# Mutations in a minibinder against an Edaphobacter HMA domain-containing protein

Target, an HMA domain-containing protein from Edaphobacter: MIRRTFLQLLTLAGAGSLTTGCTEAKAQTITYKIKGFSCVTCAAGLDVMLRRNKGILRSHSTYPEATTTIEYEPKVITPATIQSLIAEMGFTAQQQPPTNS

Starting minibinder: SHRMLRKMKRVADMFIRILRELIRRGMEEFREFLRLVEEARRSEHEREMLQMLRIMRFYAKSMLEDVKSREMRRKIRRAIREMERVIREAQ

In silico complex, binder last:
């Protein structure tokens, strides 16, 4: 499967490199502090559940830091929806301010 | 508390059987979550199992978007009801 991916790179000879980042060019990242994580397995469960939703590209939760960083497509899913999903699973998500701590 | 933990694990085992059957039918996307439920099932802490049950309930509800078999959908809905019952008892 990965071995077939190099065929996409061969198209660069005729089209340029713009195709390599088209989807991710519109991605945004948001970080939440999560109240309610009890264990690393539960944090991983949140990540797996979030990735089932269209528009969520990546989800990385840490325990015990209780931080979840989500890469998403704003045209497909909104932060309000993401926070609602997290709340439905029994957690509380507080958006972290952008920081230079 | 040991009695509640056993109830939680029985519901997890019901859900594990559903996930395994769906994977045998070719829905391999459930394999990652199955591994997490199996790992969480080994917990000796009621709080951890309760948190995982809440995730499982939401995950199971989302599975109804993908699972088309009427038989499997009925099993999923039954598992959701059992999760909700145990979650209510543990709160």
């Amino acid at each position: 499967m990965i071995r077939r991916t190099f065929l996409q790179l061969l198209t660069l000879a005729g089209a340029g490199s713009l195709t390599t980042g088209c989807t991710e060019a519109k991605a945004q990242t948001i970080t939440y502090k999560i109240k309610g994580f009890s264990c690393v397995t539960c944090a991983a469960g949140l990540d797996v559940m979030l990735r089932r939703n269209k528009g969520i590209l990546r989800s990385h939760s840490t325990y015990p830091e209780a931080t979840t960083t989500i890469e998403y497509e704003p045209k497909v899913i909104t932060p309000a929806t993401i926070q609602s999903l997290i709340a439905e699973m029994g957690f509380t998500a507080q958006q972290q301010p952008p920081t230079n701590s | 508390s040991h009695r509640m933990l056993r109830k939680m694990k029985r519901v997890a085992d019901m859900f594990i059987r559903i996930l395994r059957e769906l994977i045998r039918r070719g829905m391999e996307e459930f394999r990652e979550f199955l591994r997490l439920v199996e790992e969480a099932r080994r917990s000796e802490h009621e709080r951890e199992m309760l948190q995982m049950l809440r995730i499982m309930r939401f995950y199971a509800k989302s599975m109804l978007e993908d699972v088309k078999s009427r038989e499997m959908r009925r099993k999923i809905r039954r598992a959701i009801r059992e999760m909700e019952r145990v979650i209510r008892e543990a709160q």

All structures and outcomes below were computed from models of the binding interface, and none was measured.

Mutant 1. Glu28Lys+Phe33Met+Arg47Glu+Ile55Phe was made in the starting binder. Ile55, on helix 3, had packed against target Cys42, Gly45 and Phe91, and Phe33, on helix 2, against target Val48. Arg47 grazed target Ser38, and Glu28 had no stable contact. Binding was expected to change little, so the starting design remained the parent. Phe55 additionally reached target Leu46, Met49 and Met89, and Met33 shifted to Met49. Packing lost elsewhere, at target Phe37 and Thr41, may have offset these gains.

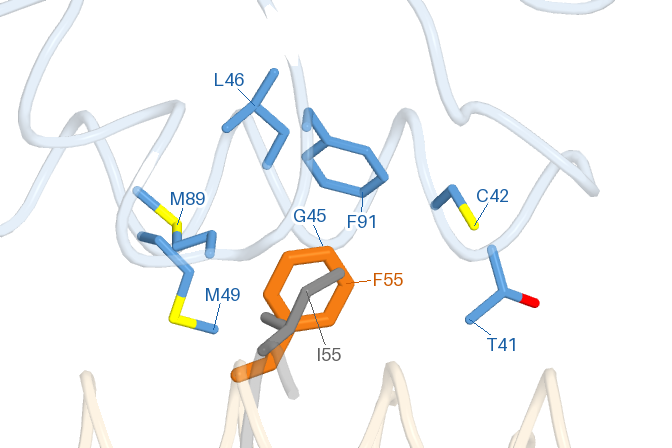
Ile55Phe beside target Cys42, Gly45, Leu46, Met49, Met89 and Phe91, with the old side chain gray, the new one orange and target residues blue. Dashes in these pictures mark polar contacts in a single prediction; some don't hold up in repeat predictions, and the text doesn't count them.

Mutant 2. Ala40Val+Met52Phe changed two marginal contacts: Ala40 on helix 2 had brushed target Thr41, and Met52 on helix 3 both Thr41 and Cys42. The pair was expected to help and became the parent. Val40 now packed on target Thr41, and Phe52 on Thr41 and Cys42. The branched side chain and flat ring probably filled loose space there, although their contributions were not separated.

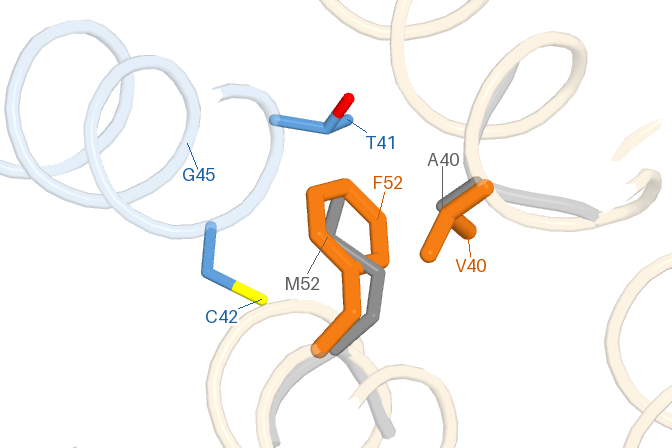
Met52Phe and Ala40Val near target Thr41, Cys42 and Gly45.

Mutant 3. Phe33Val+Phe52His+Ile55Ser+Phe58Gln replaced four hydrophobic residues. Phe58 had lain against target Met49, Leu85, Glu88 and Met89, while the others covered target Val48, Thr41, Cys42, Gly45 and Phe91. This was expected to hurt badly. Val33 kept its contact, but His52 left target Thr41, Ser55 only skimmed Met89 and Phe91, and Gln58 retained just Glu88 and Met89. Polar side chains probably covered this largely nonpolar surface poorly.

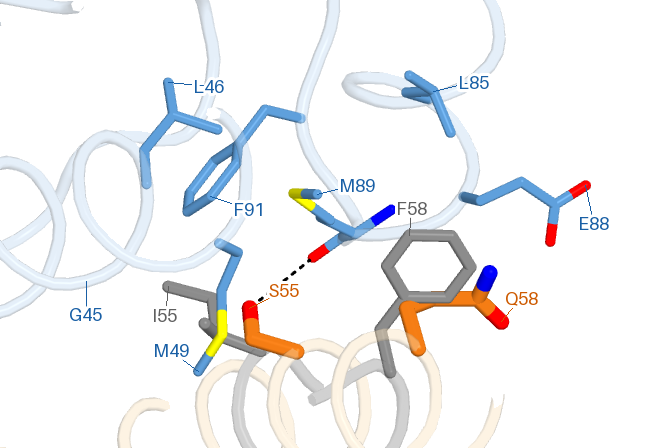
Phe58Gln and Ile55Ser among target Gly45, Met49, Leu85, Glu88, Met89 and Phe91.

Mutant 4. Phe33His+Val40Glu+Phe52Val+Tyr59Trp altered the residues resting on target Val48, Thr41 and Cys42, along with helix 3's Tyr59, which met target Met49 and Arg52. The mutations were expected to hurt severely. No reliable binding arrangement emerged, so new contacts could not be assigned. Disturbing several packing sites at once was a plausible cause.

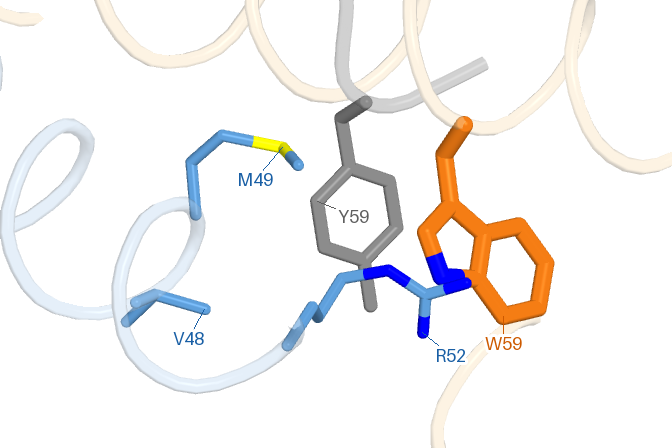
Tyr59Trp, with the mutant superimposed on the parent's pose, near target Val48, Met49 and Arg52.

Mutant 5. In Phe30Leu+Glu39Gln+Arg47Lys+Phe52Lys, the original Glu39 had hydrogen-bonded to target Thr41, beside the contact of Phe52 with Thr41 and Cys42. Phe30 and Arg47 had only grazed target Arg52 and Ser38, respectively. The set was expected to hurt greatly, and its placement on the target was uncertain. Putting a charge where the Phe52 ring had packed may have contributed.

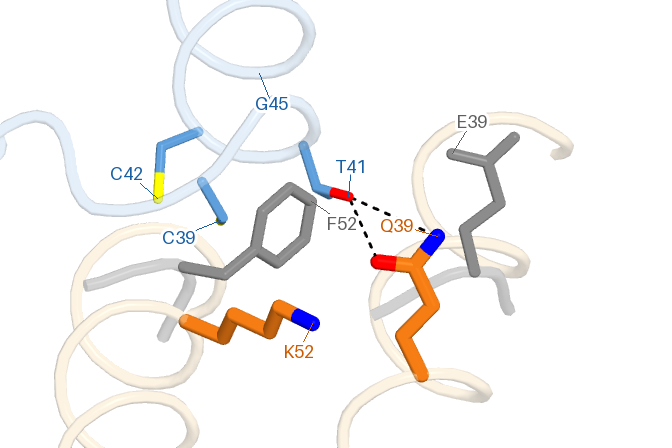
Phe52Lys and Glu39Gln near target Cys39, Thr41, Cys42 and Gly45.

Mutant 6. Met27Ser+Phe33Met changed a loop residue with no lasting target contact and the ring lying on target Val48. It was expected neither to help nor to hurt, and the parent was kept. Met33 still packed on target Val48, joined by binder Tyr59, suggesting that a flexible hydrophobic chain could replace the ring.

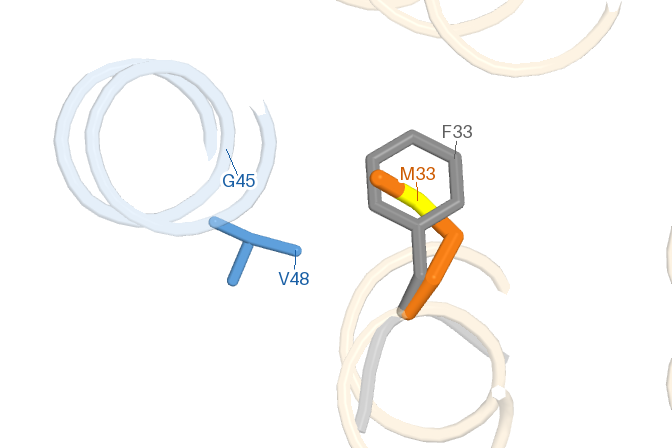
Phe33Met beside target Gly45 and Val48.

Mutant 7. Arg47Leu+Glu48Arg+Ser62Lys+Asp66Glu ran along helix 3. Arg47 had brushed target Ser38, and Glu48 had packed on Ser38 and Cys39. Ser62 hydrogen-bonded to target Arg52, with which Asp66 formed a salt bridge. The combination was expected to hurt substantially. Glu66 preserved the bridge, but Arg48 lost target Ser38, and Lys62 exchanged Arg52 for contacts with Met49 and Asn53. Lysine, positive and unable to accept a hydrogen bond through its side chain, was probably a poor partner for arginine.

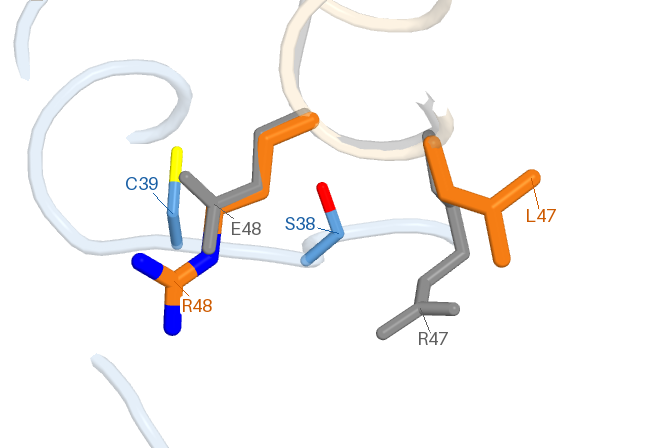
Glu48Arg and Arg47Leu beside target Ser38 and Cys39.

Mutant 8. Phe30Trp+Glu32Tyr lay on helix 2, where Phe30 had skimmed target Arg52, and Glu32 had packed on target Val48 and formed a salt bridge with Arg51. The pair was expected to hurt considerably. Trp30 packed on target Arg52 and Tyr32 stayed on Val48, but the bridge disappeared, as did binder Gln51's side-chain hydrogen bond to target Ser38. Aromatic packing apparently did not make up for these losses.

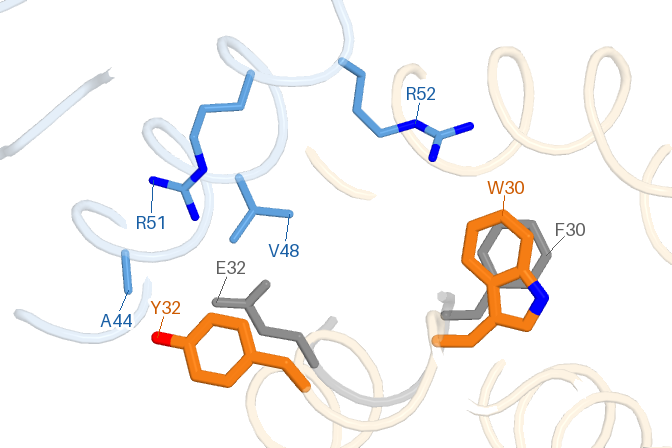
Glu32Tyr and Phe30Trp near target Ala44, Val48, Arg51 and Arg52.

Mutant 9. Glu32Gln+Phe33Trp+Tyr59Trp+Ser62Glu involved the binder's contacts with target Val48 and Arg51 (positions 32 and 33) and with Met49 and Arg52 (59 and 62). These changes were expected to hurt markedly. Neutral Gln32 lost the salt bridge, and Trp33 moved to target Met49 and Arg52. Trp59 and Glu62 both lost target Arg52, despite the glutamate's complementary charge. Weaker engagement of both arginines was a likely explanation.

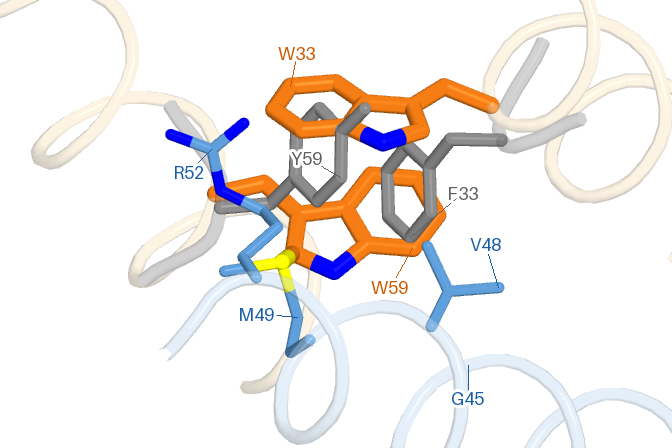
Tyr59Trp and Phe33Trp against target Gly45, Val48, Met49 and Arg52.

Mutant 10. Val37Ala+Gln51Thr+Phe58Ala+Ser62Asn came next. Val37 had no consistent contact, whereas Gln51 had hydrogen-bonded to target Gly36 and Ser38 and packed on residues including Cys42 and Phe91. Phe58 covered target Met49, Leu85, Glu88 and Met89, and Ser62 bonded to Arg52. The set was expected to help, making it the new parent. Thr51 kept a hydrogen bond to target Ser38 and packing on Cys42 and Phe91. Asn62 bonded to target Arg52 while also packing on it and Met49. Ala58 retained target Met49 and Met89, and binder Arg54 and Ile55 gained Met89. Smaller side chains may have let helix 3 settle more snugly, but no mutation could be credited alone.

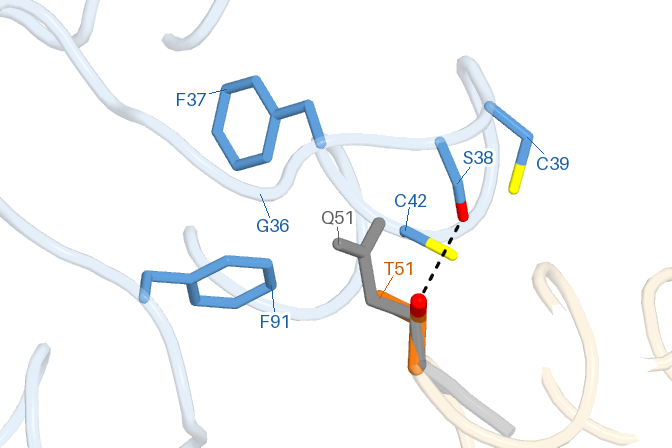
Gln51Thr near target Gly36, Phe37, Ser38, Cys39, Cys42 and Phe91.

Mutant 11. Ala58Arg+Asp66Asn replaced the alanine on target Met49 and Met89 and the aspartate paired with target Arg52. Essentially no change was expected, and the parent stood. Arg58 kept both methionine contacts and formed a salt bridge with target Glu88, while Asn66 hardly reached Arg52. One charge pair may have compensated for the other.

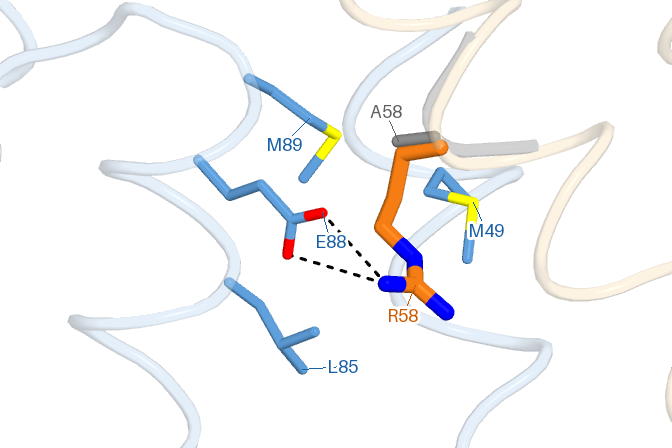
Ala58Arg near target Met49, Leu85, Glu88 and Met89.

Mutant 12. Glu48Ile+Asn62Ile changed the glutamate on target Ser38 and Cys39 and the asparagine on target Met49 and Arg52. The mutations were expected to hurt heavily. Ile48 retained only target Cys39 and Ile62 only Met49, and binder Phe52 slipped off target Thr41. Both sites probably needed polar groups, since isoleucine's side chain cannot hydrogen-bond to serine or arginine.

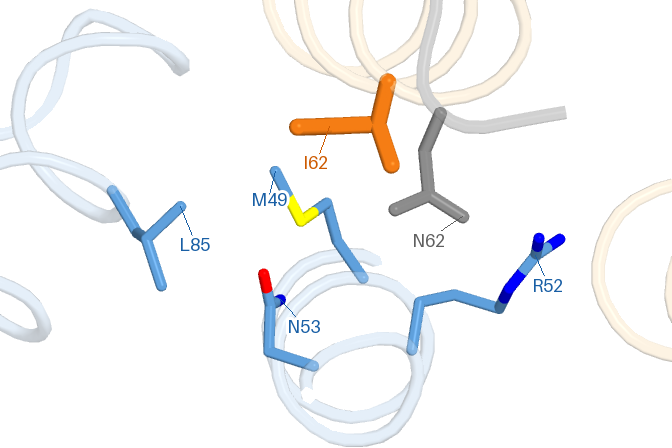
Asn62Ile near target Met49, Arg52, Asn53 and Leu85.

Mutant 13. Glu48Asp+Tyr59Trp shortened the side chain on target Ser38 and Cys39 and enlarged the one on target Met49 and Arg52. This was expected to hurt sharply. Asp48 kept its packing and added a hydrogen bond to target Ser38, so its contacts did not explain the decline. Trp59 again traded target Arg52 for Gly45, making its larger ring the likelier cause.

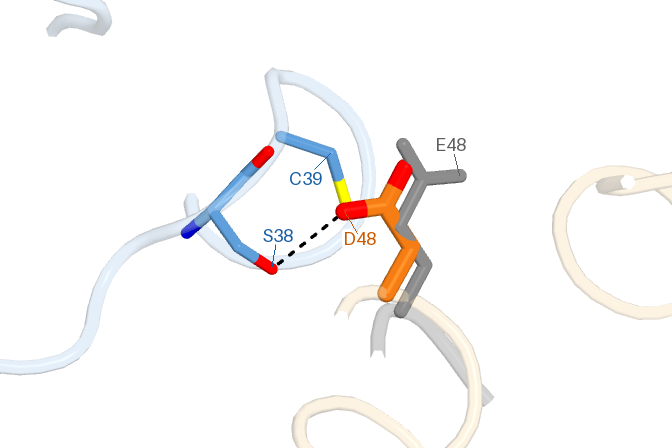
Glu48Asp beside target Ser38 and Cys39.

Mutant 14. Asn62His+Asp66Asn altered the binder's hydrogen bond and salt bridge to target Arg52. It was expected to hurt. His62 still packed on target Met49 and Arg52 but made no hydrogen bond, and Asn66 only brushed Arg52. Packing alone appeared insufficient at this arginine.

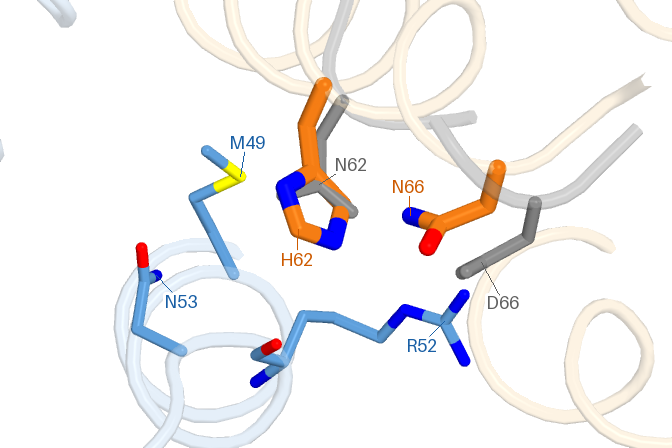
Asn62His and Asp66Asn near target Met49, Arg52 and Asn53.

Mutant 15. Phe33Met+Ala58Val changed the residues on target Val48 and on target Met49 and Met89, respectively. The expected effect was about neutral, and the parent was retained. Met33 held its contact, Val58 added target Glu88, and binder Arg57 hydrogen-bonded to that residue's backbone. Both positions seemed tolerant, with the extra contacts bringing no evident benefit.

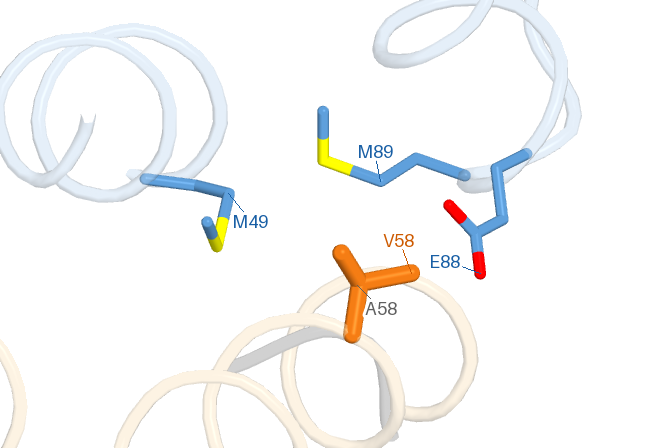
Ala58Val beside target Met49, Glu88 and Met89.

Mutant 16. Glu32Ile+Arg54Tyr replaced the glutamate engaging target Val48 and Arg51 and the helix 3 arginine lying on target Met89. The pair was expected to hurt. Tyr54 packed on target Met89 and Gly90, but Ile32 lost the salt bridge and scarcely met Val48, while binder Ala58 left target Met49. These losses probably outweighed the added packing.

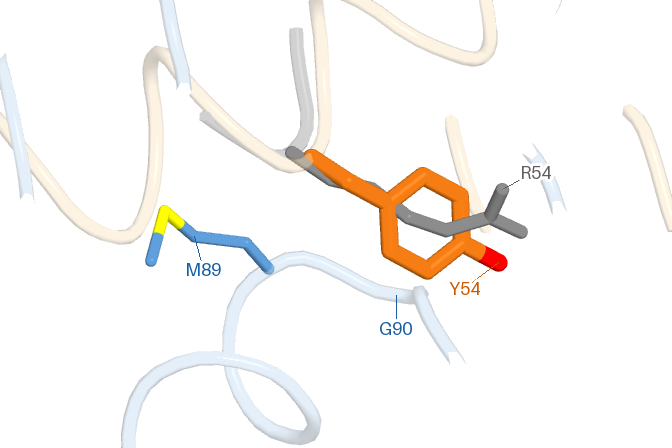
Arg54Tyr beside target Met89 and Gly90.

Mutant 17. Glu32Asp+Phe33Trp changed neighbors that had both packed on target Val48, with Glu32 also bridging to target Arg51. They were expected to hurt badly. Trp33 touched target Gly45 and Val48, but Asp32 held no stable contact. Aspartate kept the charge yet was probably too short, although the tryptophan may also have contributed.

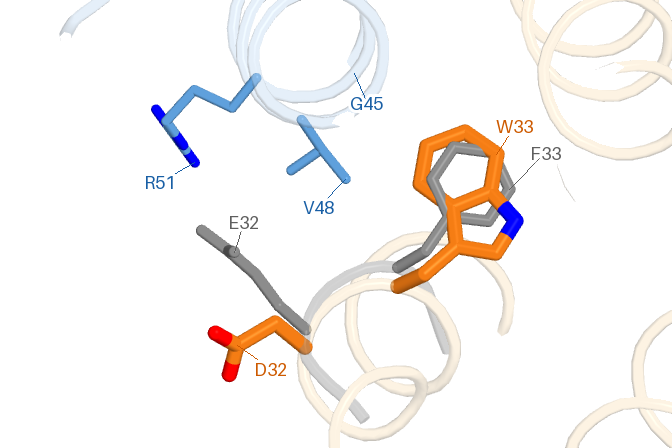
Phe33Trp and Glu32Asp near target Gly45, Val48 and Arg51.

Mutant 10 was the best design overall, carrying Val37Ala+Ala40Val+Gln51Thr+Met52Phe+Phe58Ala+Ser62Asn. Its interface was modelled with confidence, and together these mutations were expected to help binding greatly relative to the start.

Final sequence: SHRMLRKMKRVADMFIRILRELIRRGMEEFREFLRLAEEVRRSEHEREMLTFLRIMRAYAKNMLEDVKSREMRRKIRRAIREMERVIREAQ

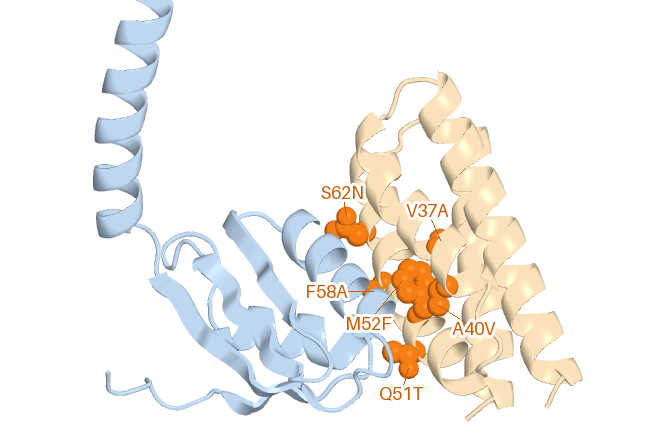
The final complex, with the target pale blue, the binder pale orange and side chains that differ from the start shown as orange spheres.

The predictions favored a hydrophobic center. Binder Phe52 covered target Thr41 and Cys42, and Ile55 covered Cys42, Gly45, Met89 and Phe91. Binder Leu36 and either Phe or Met at 33 covered target Val48, while Tyr59 lay on target Met49 and Arg52. Position 58 did not need a large ring, accepting Ala, Val or Arg.

Around this center, they favored polar side chains of the right reach: Glu32 for target Arg51, Glu39 for Thr41, Glu48 and Thr51 for the Ser38 loop, and a compact hydrogen-bonding residue at 62 (Asn or Ser), with Asp66, for target Arg52.

The predictions disfavored replacing Glu32 or Glu48, putting tryptophan at 33 or 59, making 52 or 55 polar, and losing the hydrogen bond from 62 to target Arg52. Every mutant combined several mutations, so these preferences remained inferences, firmest where a pattern recurred.